A methionine in a loop of the target, a nuclear transport factor 2 family protein from Mucilaginibacter, offered a flexible, nonpolar handle to a 69-residue helical minibinder. All structures and binding changes described here were computed, not measured.

Target sequence: MKNAQTIEESVAFYVKAWNEKEPEAIKAALNQCLTPDITYIDVMTPLVNGIEEFTNLILHSHSISPGRTFHLPKPLEAHNNTALYTWILRRPGKPDHYAMDFVEYNDEHKITRIVGFINPSALA

Starting binder: MTEEEKEAVVQRMVDNPDLLLEYFDNPEPSPAARRISRESSAAFLQMTPEEAEEVTRRVAAERERRAAQ

This is the structural model for those sequences.
Amino acid sequence: MKNAQTIEESVAFYVKAWNEKEPEAIKAALNQCLTPDITYIDVMTPLVNGIEEFTNLILHSHSISPGRTFHLPKPLEAHNNTALYTWILRRPGKPDHYAMDFVEYNDEHKITRIVGFINPSALA
Amino acid sequence: MTEEEKEAVVQRMVDNPDLLLEYFDNPEPSPAARRISRESSAAFLQMTPEEAEEVTRRVAAERERRAAQ
């Protein structure tokens, strides 16, 4: 048994993907943690299907928030092939923005579905 | 969306670089900021990575031009 990947390691690759800027690096990191039929949605985003669209989601984020990075300030919680974690958006010269993701993953710990919950104060 | 609709969205992004930033700067983003955020994400999903990088360069160039004024 080589490199048994945990859900924590999959989420780490996912965060790495969000912090990469080049499409090839983004796609490589996403392929380490997401299934090919991945779906994603949040309040600003129509349903995202698959790695190519997900790559474009990340590129869009860099376009609207240049220089930003994403971080998990504390460990995720996981059970029954679901996980929940808080993330921080850091932008140069601005206060941190906190939000949460809910994810579903398979028995190989690859993520199959992500729902983002951008801070309610940003949504109100 | 059509190619014409996609380019119209891109032009709004280029024309409104500060509005794109507003969503995360303001706990109550304006209707305009909400609209441009949703339409720009939708447009990006229908791009190739090369098209997305070009749009990113166009937006960054406009921000730099305004910062130099």

The binder's Tyr23 and Phe24, on helix 2, met this methionine, target Met44. Binder helices 3 and 4 lay against the target helix bearing Leu59 and His60.

## Variant 1: position 63

Arg63→Asn strengthened the modelled interaction and was kept. On binder helix 4, arginine had hydrogen-bonded to the backbone of target Ser63 and rested on Pro66, whereas asparagine only grazed them. The benefit may have been indirect, as binder Thr56 gained a hydrogen bond to the backbone of target Leu59.

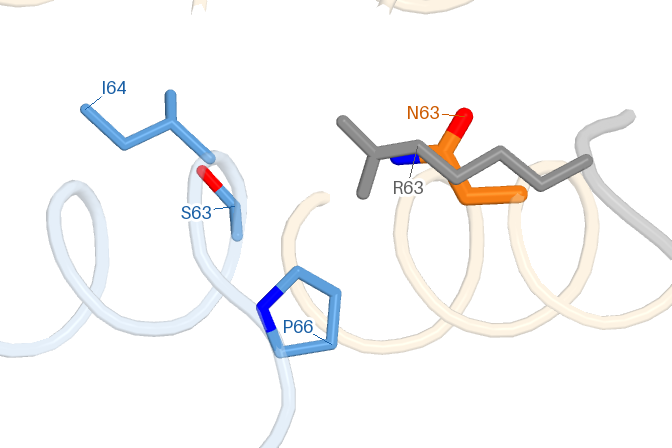
Arg63→Asn near target Ser63 and Pro66, with the old side chain gray, the new one orange and target residues blue. Each close-up shows one of several predicted models, with close polar atoms joined by dashes; the text counts only contacts that most of the models share.

## Variant 2: positions 23 and 24

Tyr23→Trp/Phe24→Leu was predicted to stabilize the complex, and both substitutions were carried forward. Tryptophan kept target Met44 and Ile118, exchanging Val43 for His97. Leucine gave up Met44 and Ile118 but reached Arg91 and formed a backbone hydrogen bond to His97. The larger ring may have complemented its smaller neighbor.

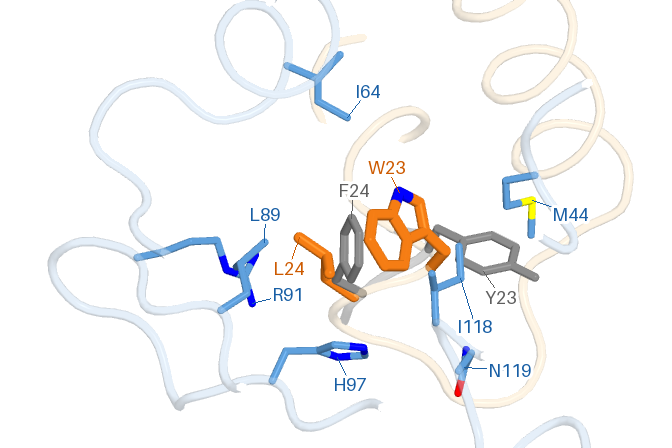
Tyr23→Trp/Phe24→Leu among target Met44, Leu89, His97 and Ile118.

## Variant 3: positions 25, 41 and 48

With Asp25→Ala/Ser41→Trp/Thr48→Pro, the modelled interaction became much weaker. Alanine lost the salt bridge to target Arg91. Tryptophan spread from target Thr45 to His60 but lacked serine's hydrogen bonds, while loop position 48 remained peripheral. Lost polar contacts or crowding could have been responsible.

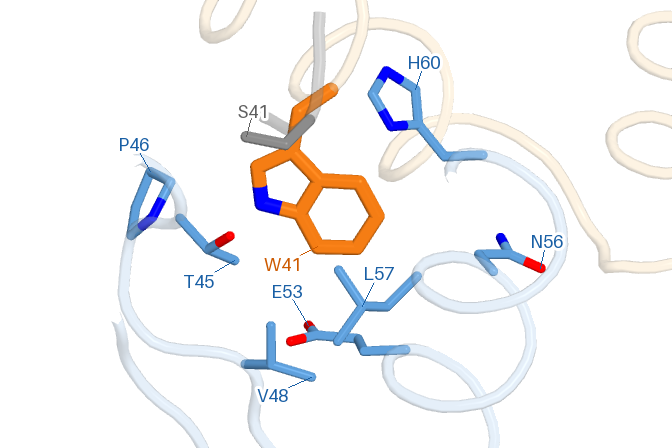
Ser41→Trp beside target Pro46, Val48, Leu57 and His60.

## Variant 4: position 23

Trp23→Tyr alone was predicted to destabilize the complex, so tryptophan stayed. Tyrosine regained target Val43 but lost His97, and binder Leu24 slipped off target Arg91. Next to leucine, the larger ring apparently filled the site better.

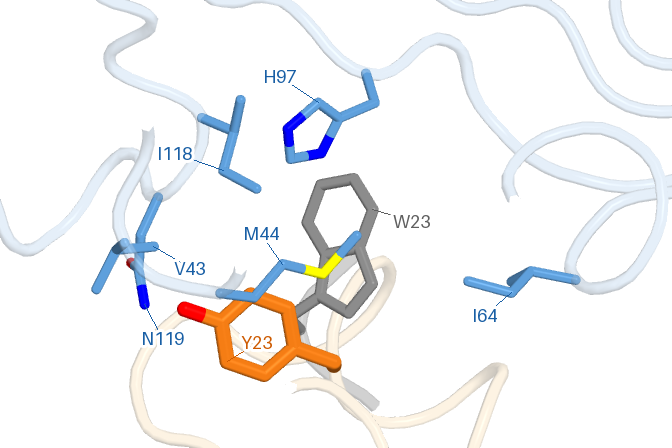
Trp23→Tyr near target Val43, Met44, His97 and Ile118.

## Variant 5: position 27

Pro27→Arg left the modelled interaction essentially unchanged and was not retained. In this binder loop, proline had skimmed target Asn119 and Ser121, and arginine merely brushed Pro120. New backbone hydrogen bonds nearby brought no evident benefit.

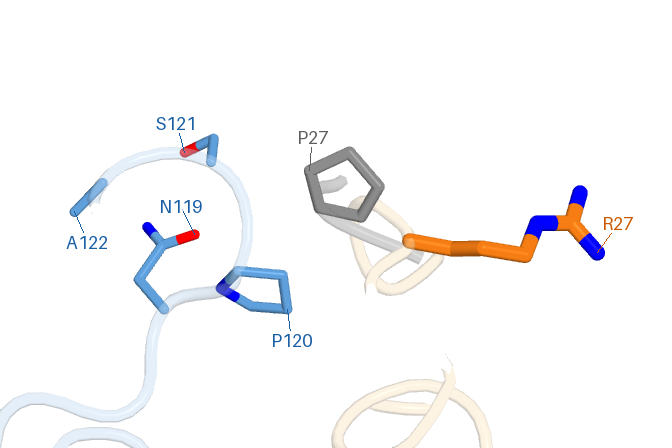
Pro27→Arg near target Asn119, Pro120 and Ser121.

## Variant 6: positions 26, 40 and 60

Asn26→Leu/Ser40→Asp/Ala60→Leu sharply weakened the modelled interaction. Leu26 hardly engaged the target, and Leu60 added target Ser63 to alanine's contact with Pro66. Aspartate lost serine's hydrogen bond to target His60, a plausible cost, though not one tested separately.

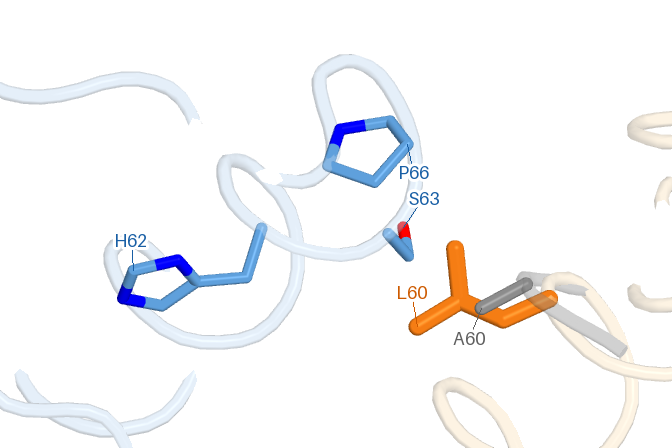
Ala60→Leu beside target Ser63 and Pro66.

## Variant 7: positions 40 and 56

Ser40→Tyr/Thr56→Ile was predicted to destabilize the complex severely, and no reliable binding arrangement emerged. The original residues had hydrogen-bonded to target His60 and the Leu59 backbone, respectively. A bulky ring and a side chain without a hydroxyl may have been unable to replace them.

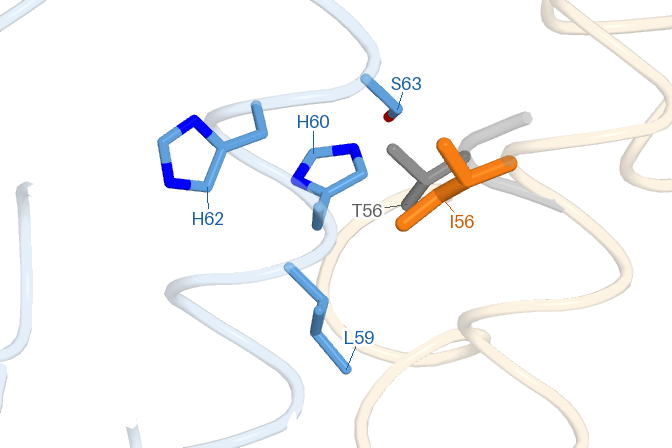
Thr56→Ile near target Leu59, His62 and Ser63.

## Variant 8: position 52

Ala52→Glu made the modelled interaction far weaker. On binder helix 4, alanine had nestled against target Asn56 and Leu59. Glutamate hydrogen-bonded to target His60, but binder Ser41 lost its own bond to that residue. The long, charged side chain probably disrupted a close fit.

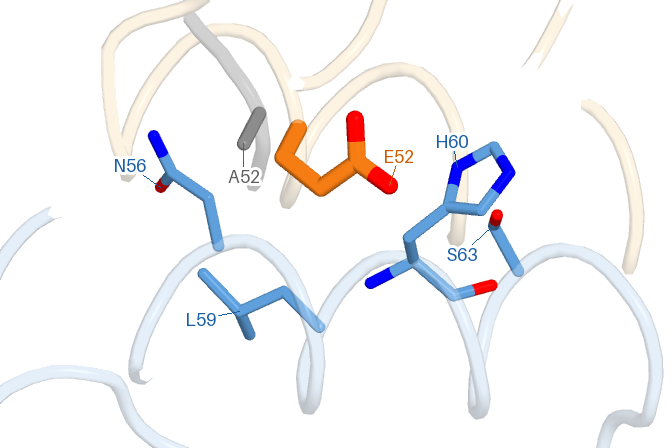
Ala52→Glu among target Asn56, Leu59 and His60.

## Variant 9: positions 28, 44 and 52

A large predicted destabilization followed Glu28→Tyr/Phe44→Glu/Ala52→Val, leaving the binder's placement uncertain. Glu28 had made no lasting contact, but Phe44 and Ala52 had both covered target Leu59. Adding charge and branching over that nonpolar side chain may have been costly.

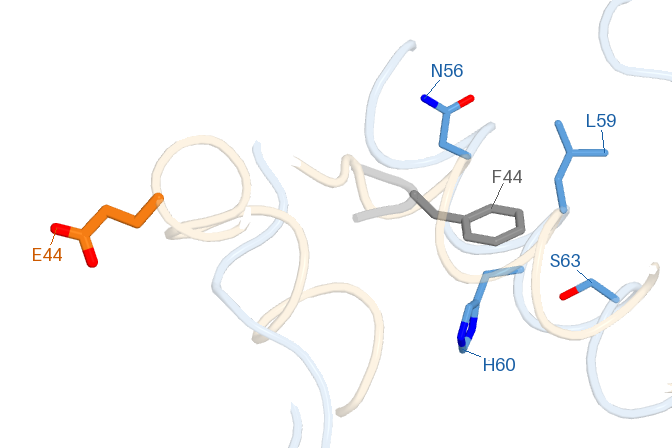
Phe44→Glu, overlaid on the earlier design's pose, near target Leu59 and His60.

## Variant 10: position 40

The modelled interaction grew stronger with Ser40→Thr, which joined the best design so far. Threonine preserved the hydrogen bond to target His60, while binder Met13 gained contact with that histidine and binder Leu21 with target Ile64. The added methyl group may have adjusted local packing without sacrificing the hydroxyl.

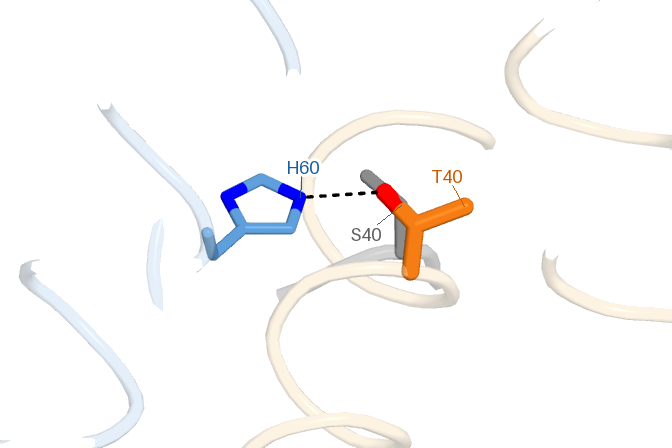
Ser40→Thr beside target His60.

## Variant 11: positions 27, 45 and 56

Pro27→Tyr/Leu45→Asn/Thr56→His greatly weakened the modelled interaction, and no dependable pose was found. Pro27 had been marginal, but Leu45 had lain against target Val48, Glu53 and Leu57, and Thr56 had hydrogen-bonded to target Ser63. Polar asparagine would suit the leucine's largely hydrophobic patch poorly, although its effect was not isolated.

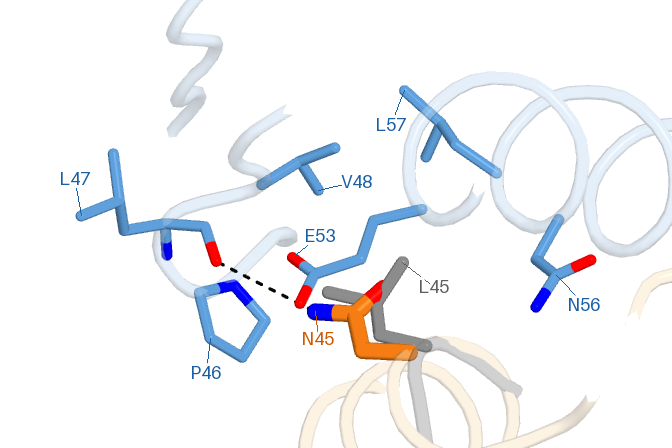
Leu45→Asn near target Val48, Glu53 and Leu57.

## Variant 12: position 44

Phe44→Gln was predicted to make the complex less stable. Glutamine kept the backbone hydrogen bond to target Asn56 and the contact with His60, but no longer packed against Asn56 or Leu59. The broad phenyl ring seemed better suited to spanning this helix face.

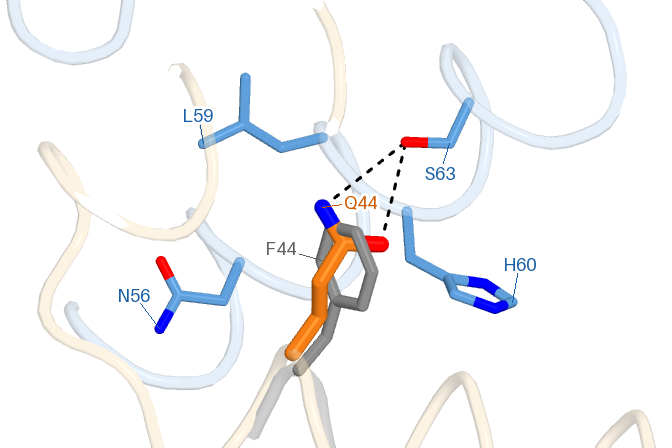
Phe44→Gln against target Asn56, Leu59 and His60.

## Variant 13: positions 20 and 25

Leu20→Ala/Asp25→His brought a steep fall in predicted stability, with no trustworthy placement of the binder. Leucine had touched target Ile64, and aspartate had paired with Arg91. Helix 2 may thus have lost a hydrophobic and an electrostatic anchor together.

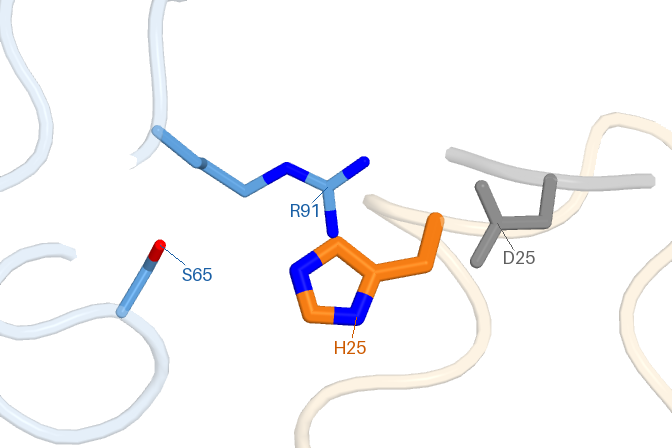
Asp25→His, overlaid on the earlier design's pose, near target Ser65 and Arg91.

## Variant 14: positions 23, 24 and 53

Trp23→Tyr/Leu24→Phe/Glu53→Tyr strengthened the modelled interaction, and all three were adopted. Tyr23 gave up target Trp87, His97 and Ile118 but gained Val43 and a backbone hydrogen bond to Asn119. Phe24 again reached Met44 and Ile118, perhaps supplying the coverage that had been missing when tyrosine sat beside leucine.

Tyr53 removed a negative charge close to target Glu22 and packed against Glu22, Pro23 and Leu59. Relief of repulsion may have helped, but the gain belonged to the combination.

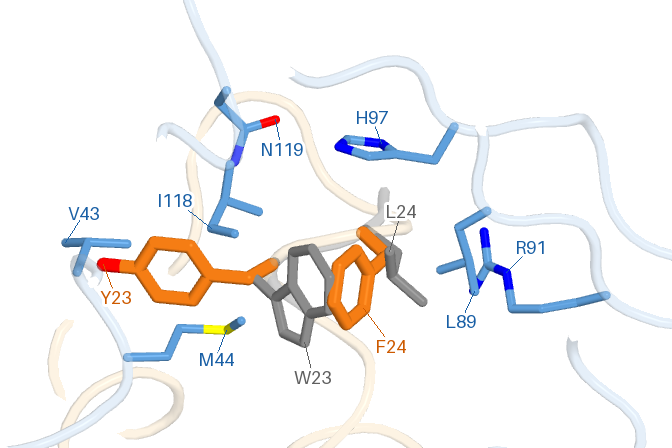
Trp23→Tyr/Leu24→Phe among target Val43, Met44, His97 and Ile118.

## Variant 15: position 20

Leu20→Ile was predicted to destabilize the complex. Both isomers touched target Ile64, so the contacts did not explain the difference. Isoleucine's branching near the backbone may have fitted helix 2 less well.

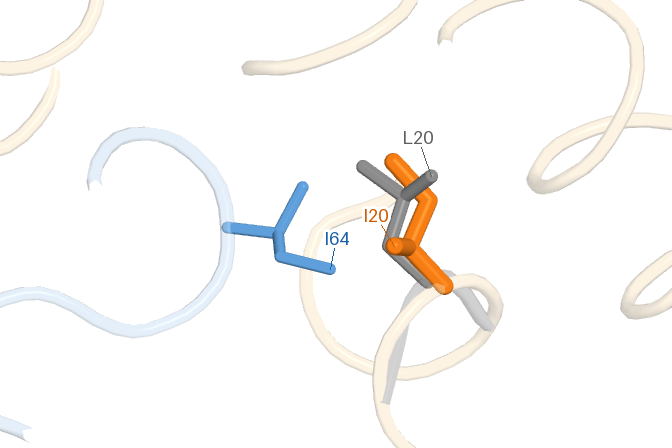
Leu20→Ile beside target Ile64.

## Variant 16: position 41

Ser41→Asn left the modelled interaction much weaker. Asparagine hydrogen-bonded to target His60 through its side chain, replacing serine's backbone bond, and touched Pro46. Farther away, binder Phe24 lost target Met44 and His97, suggesting that extra bulk here shifted the binder.

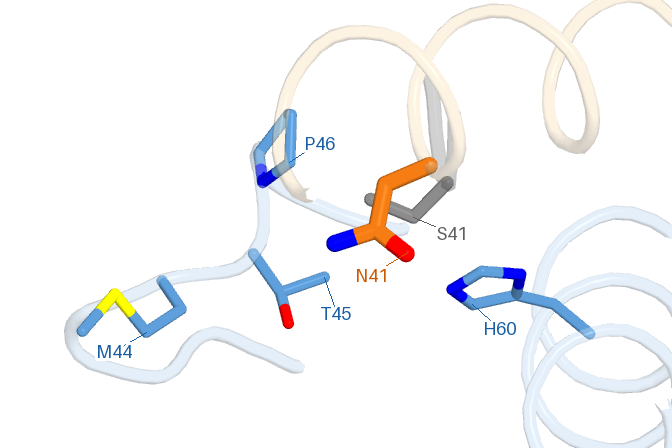
Ser41→Asn near target Pro46 and His60.

## Variant 17: position 20

Predicted stability dropped markedly with Leu20→Lys. Lysine still reached target Ile64, but binder Leu21 lost that contact and Phe24 left target Met44. A charge at this nonpolar spot may have unseated helix 2.

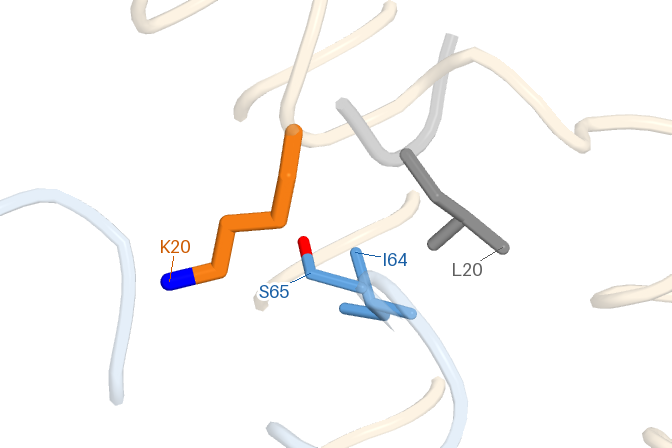
Leu20→Lys near target Ile64 and Ser65, with the old binder overlaid on the new pose.

## Variant 18: positions 25, 45 and 49

Asp25→Tyr/Leu45→Asn/Pro49→Arg was predicted to be strongly destabilizing and yielded no credible pose. It removed the charge paired with target Arg91 and Lys94, made the residue facing Val48 and Leu57 polar, and put arginine where proline had touched Lys27 and Glu52. Any of these could have contributed.

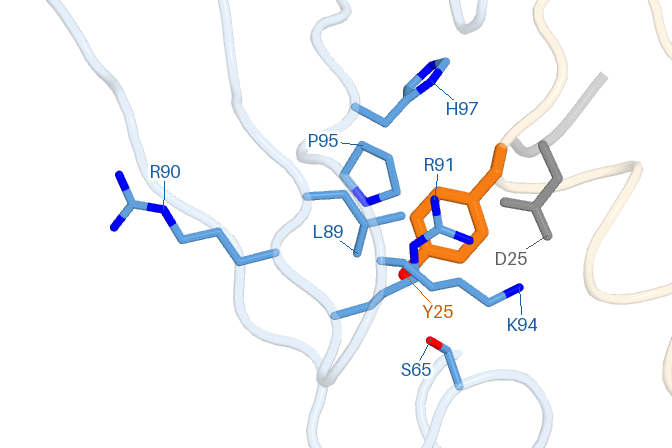
Asp25→Tyr, overlaid on the earlier design's pose, near target Arg91 and Lys94.

## Variant 19: positions 21 and 44

The modelled interaction weakened with Leu21→Glu/Phe44→Leu. Glutamate kept target Ile64 and added a hydrogen bond to Ser65 and salt bridges to Arg91 and Lys94. Leu44, like glutamine earlier, lost the packing on target Asn56 and Leu59, which may have outweighed those gains.

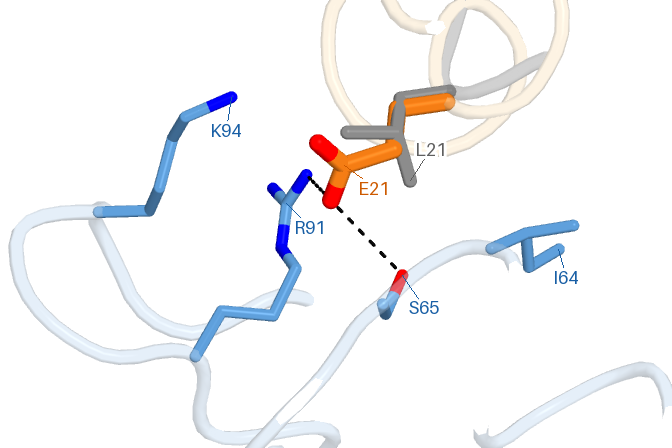
Leu21→Glu among target Ile64, Ser65, Arg91 and Lys94.

## What the predictions favor

Variant 14 was the best overall, with a confidently modelled interface and a far stronger predicted interaction than the start. Its net substitutions were Ser40→Thr/Glu53→Tyr/Arg63→Asn.

Final binder: MTEEEKEAVVQRMVDNPDLLLEYFDNPEPSPAARRISRETSAAFLQMTPEEAYEVTRRVAAENERRAAQ

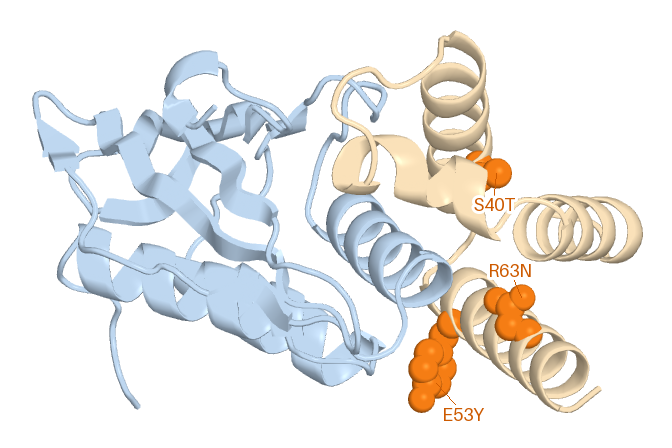
The final complex, with the target pale blue, the binder pale orange and side chains that differ from the start as orange spheres.

On binder helix 2, the predictions favored leucine at 20 against target Ile64 and a matched hydrophobic pair at 23 and 24 around target Met44. Tyr/Phe and Trp/Leu both served, while Tyr/Leu fell behind Trp/Leu. On helix 3, they favored threonine at 40 and a small serine at 41 beside target His60, with phenylalanine at 44 covering target Leu59. On helix 4, they favored alanine at 52 and asparagine over arginine at 63.

Support for the binder's acidic Asp25, hydrophobic Leu45, hydroxyl-bearing Thr56 and aromatic Tyr53 came only from combined substitutions. The clearest things to avoid were lysine at 20, glutamate at 52, added bulk at 41 and loss of the ring at 44. New hydrogen bonds or salt bridges did not rescue predicted binding when the existing fit was disturbed.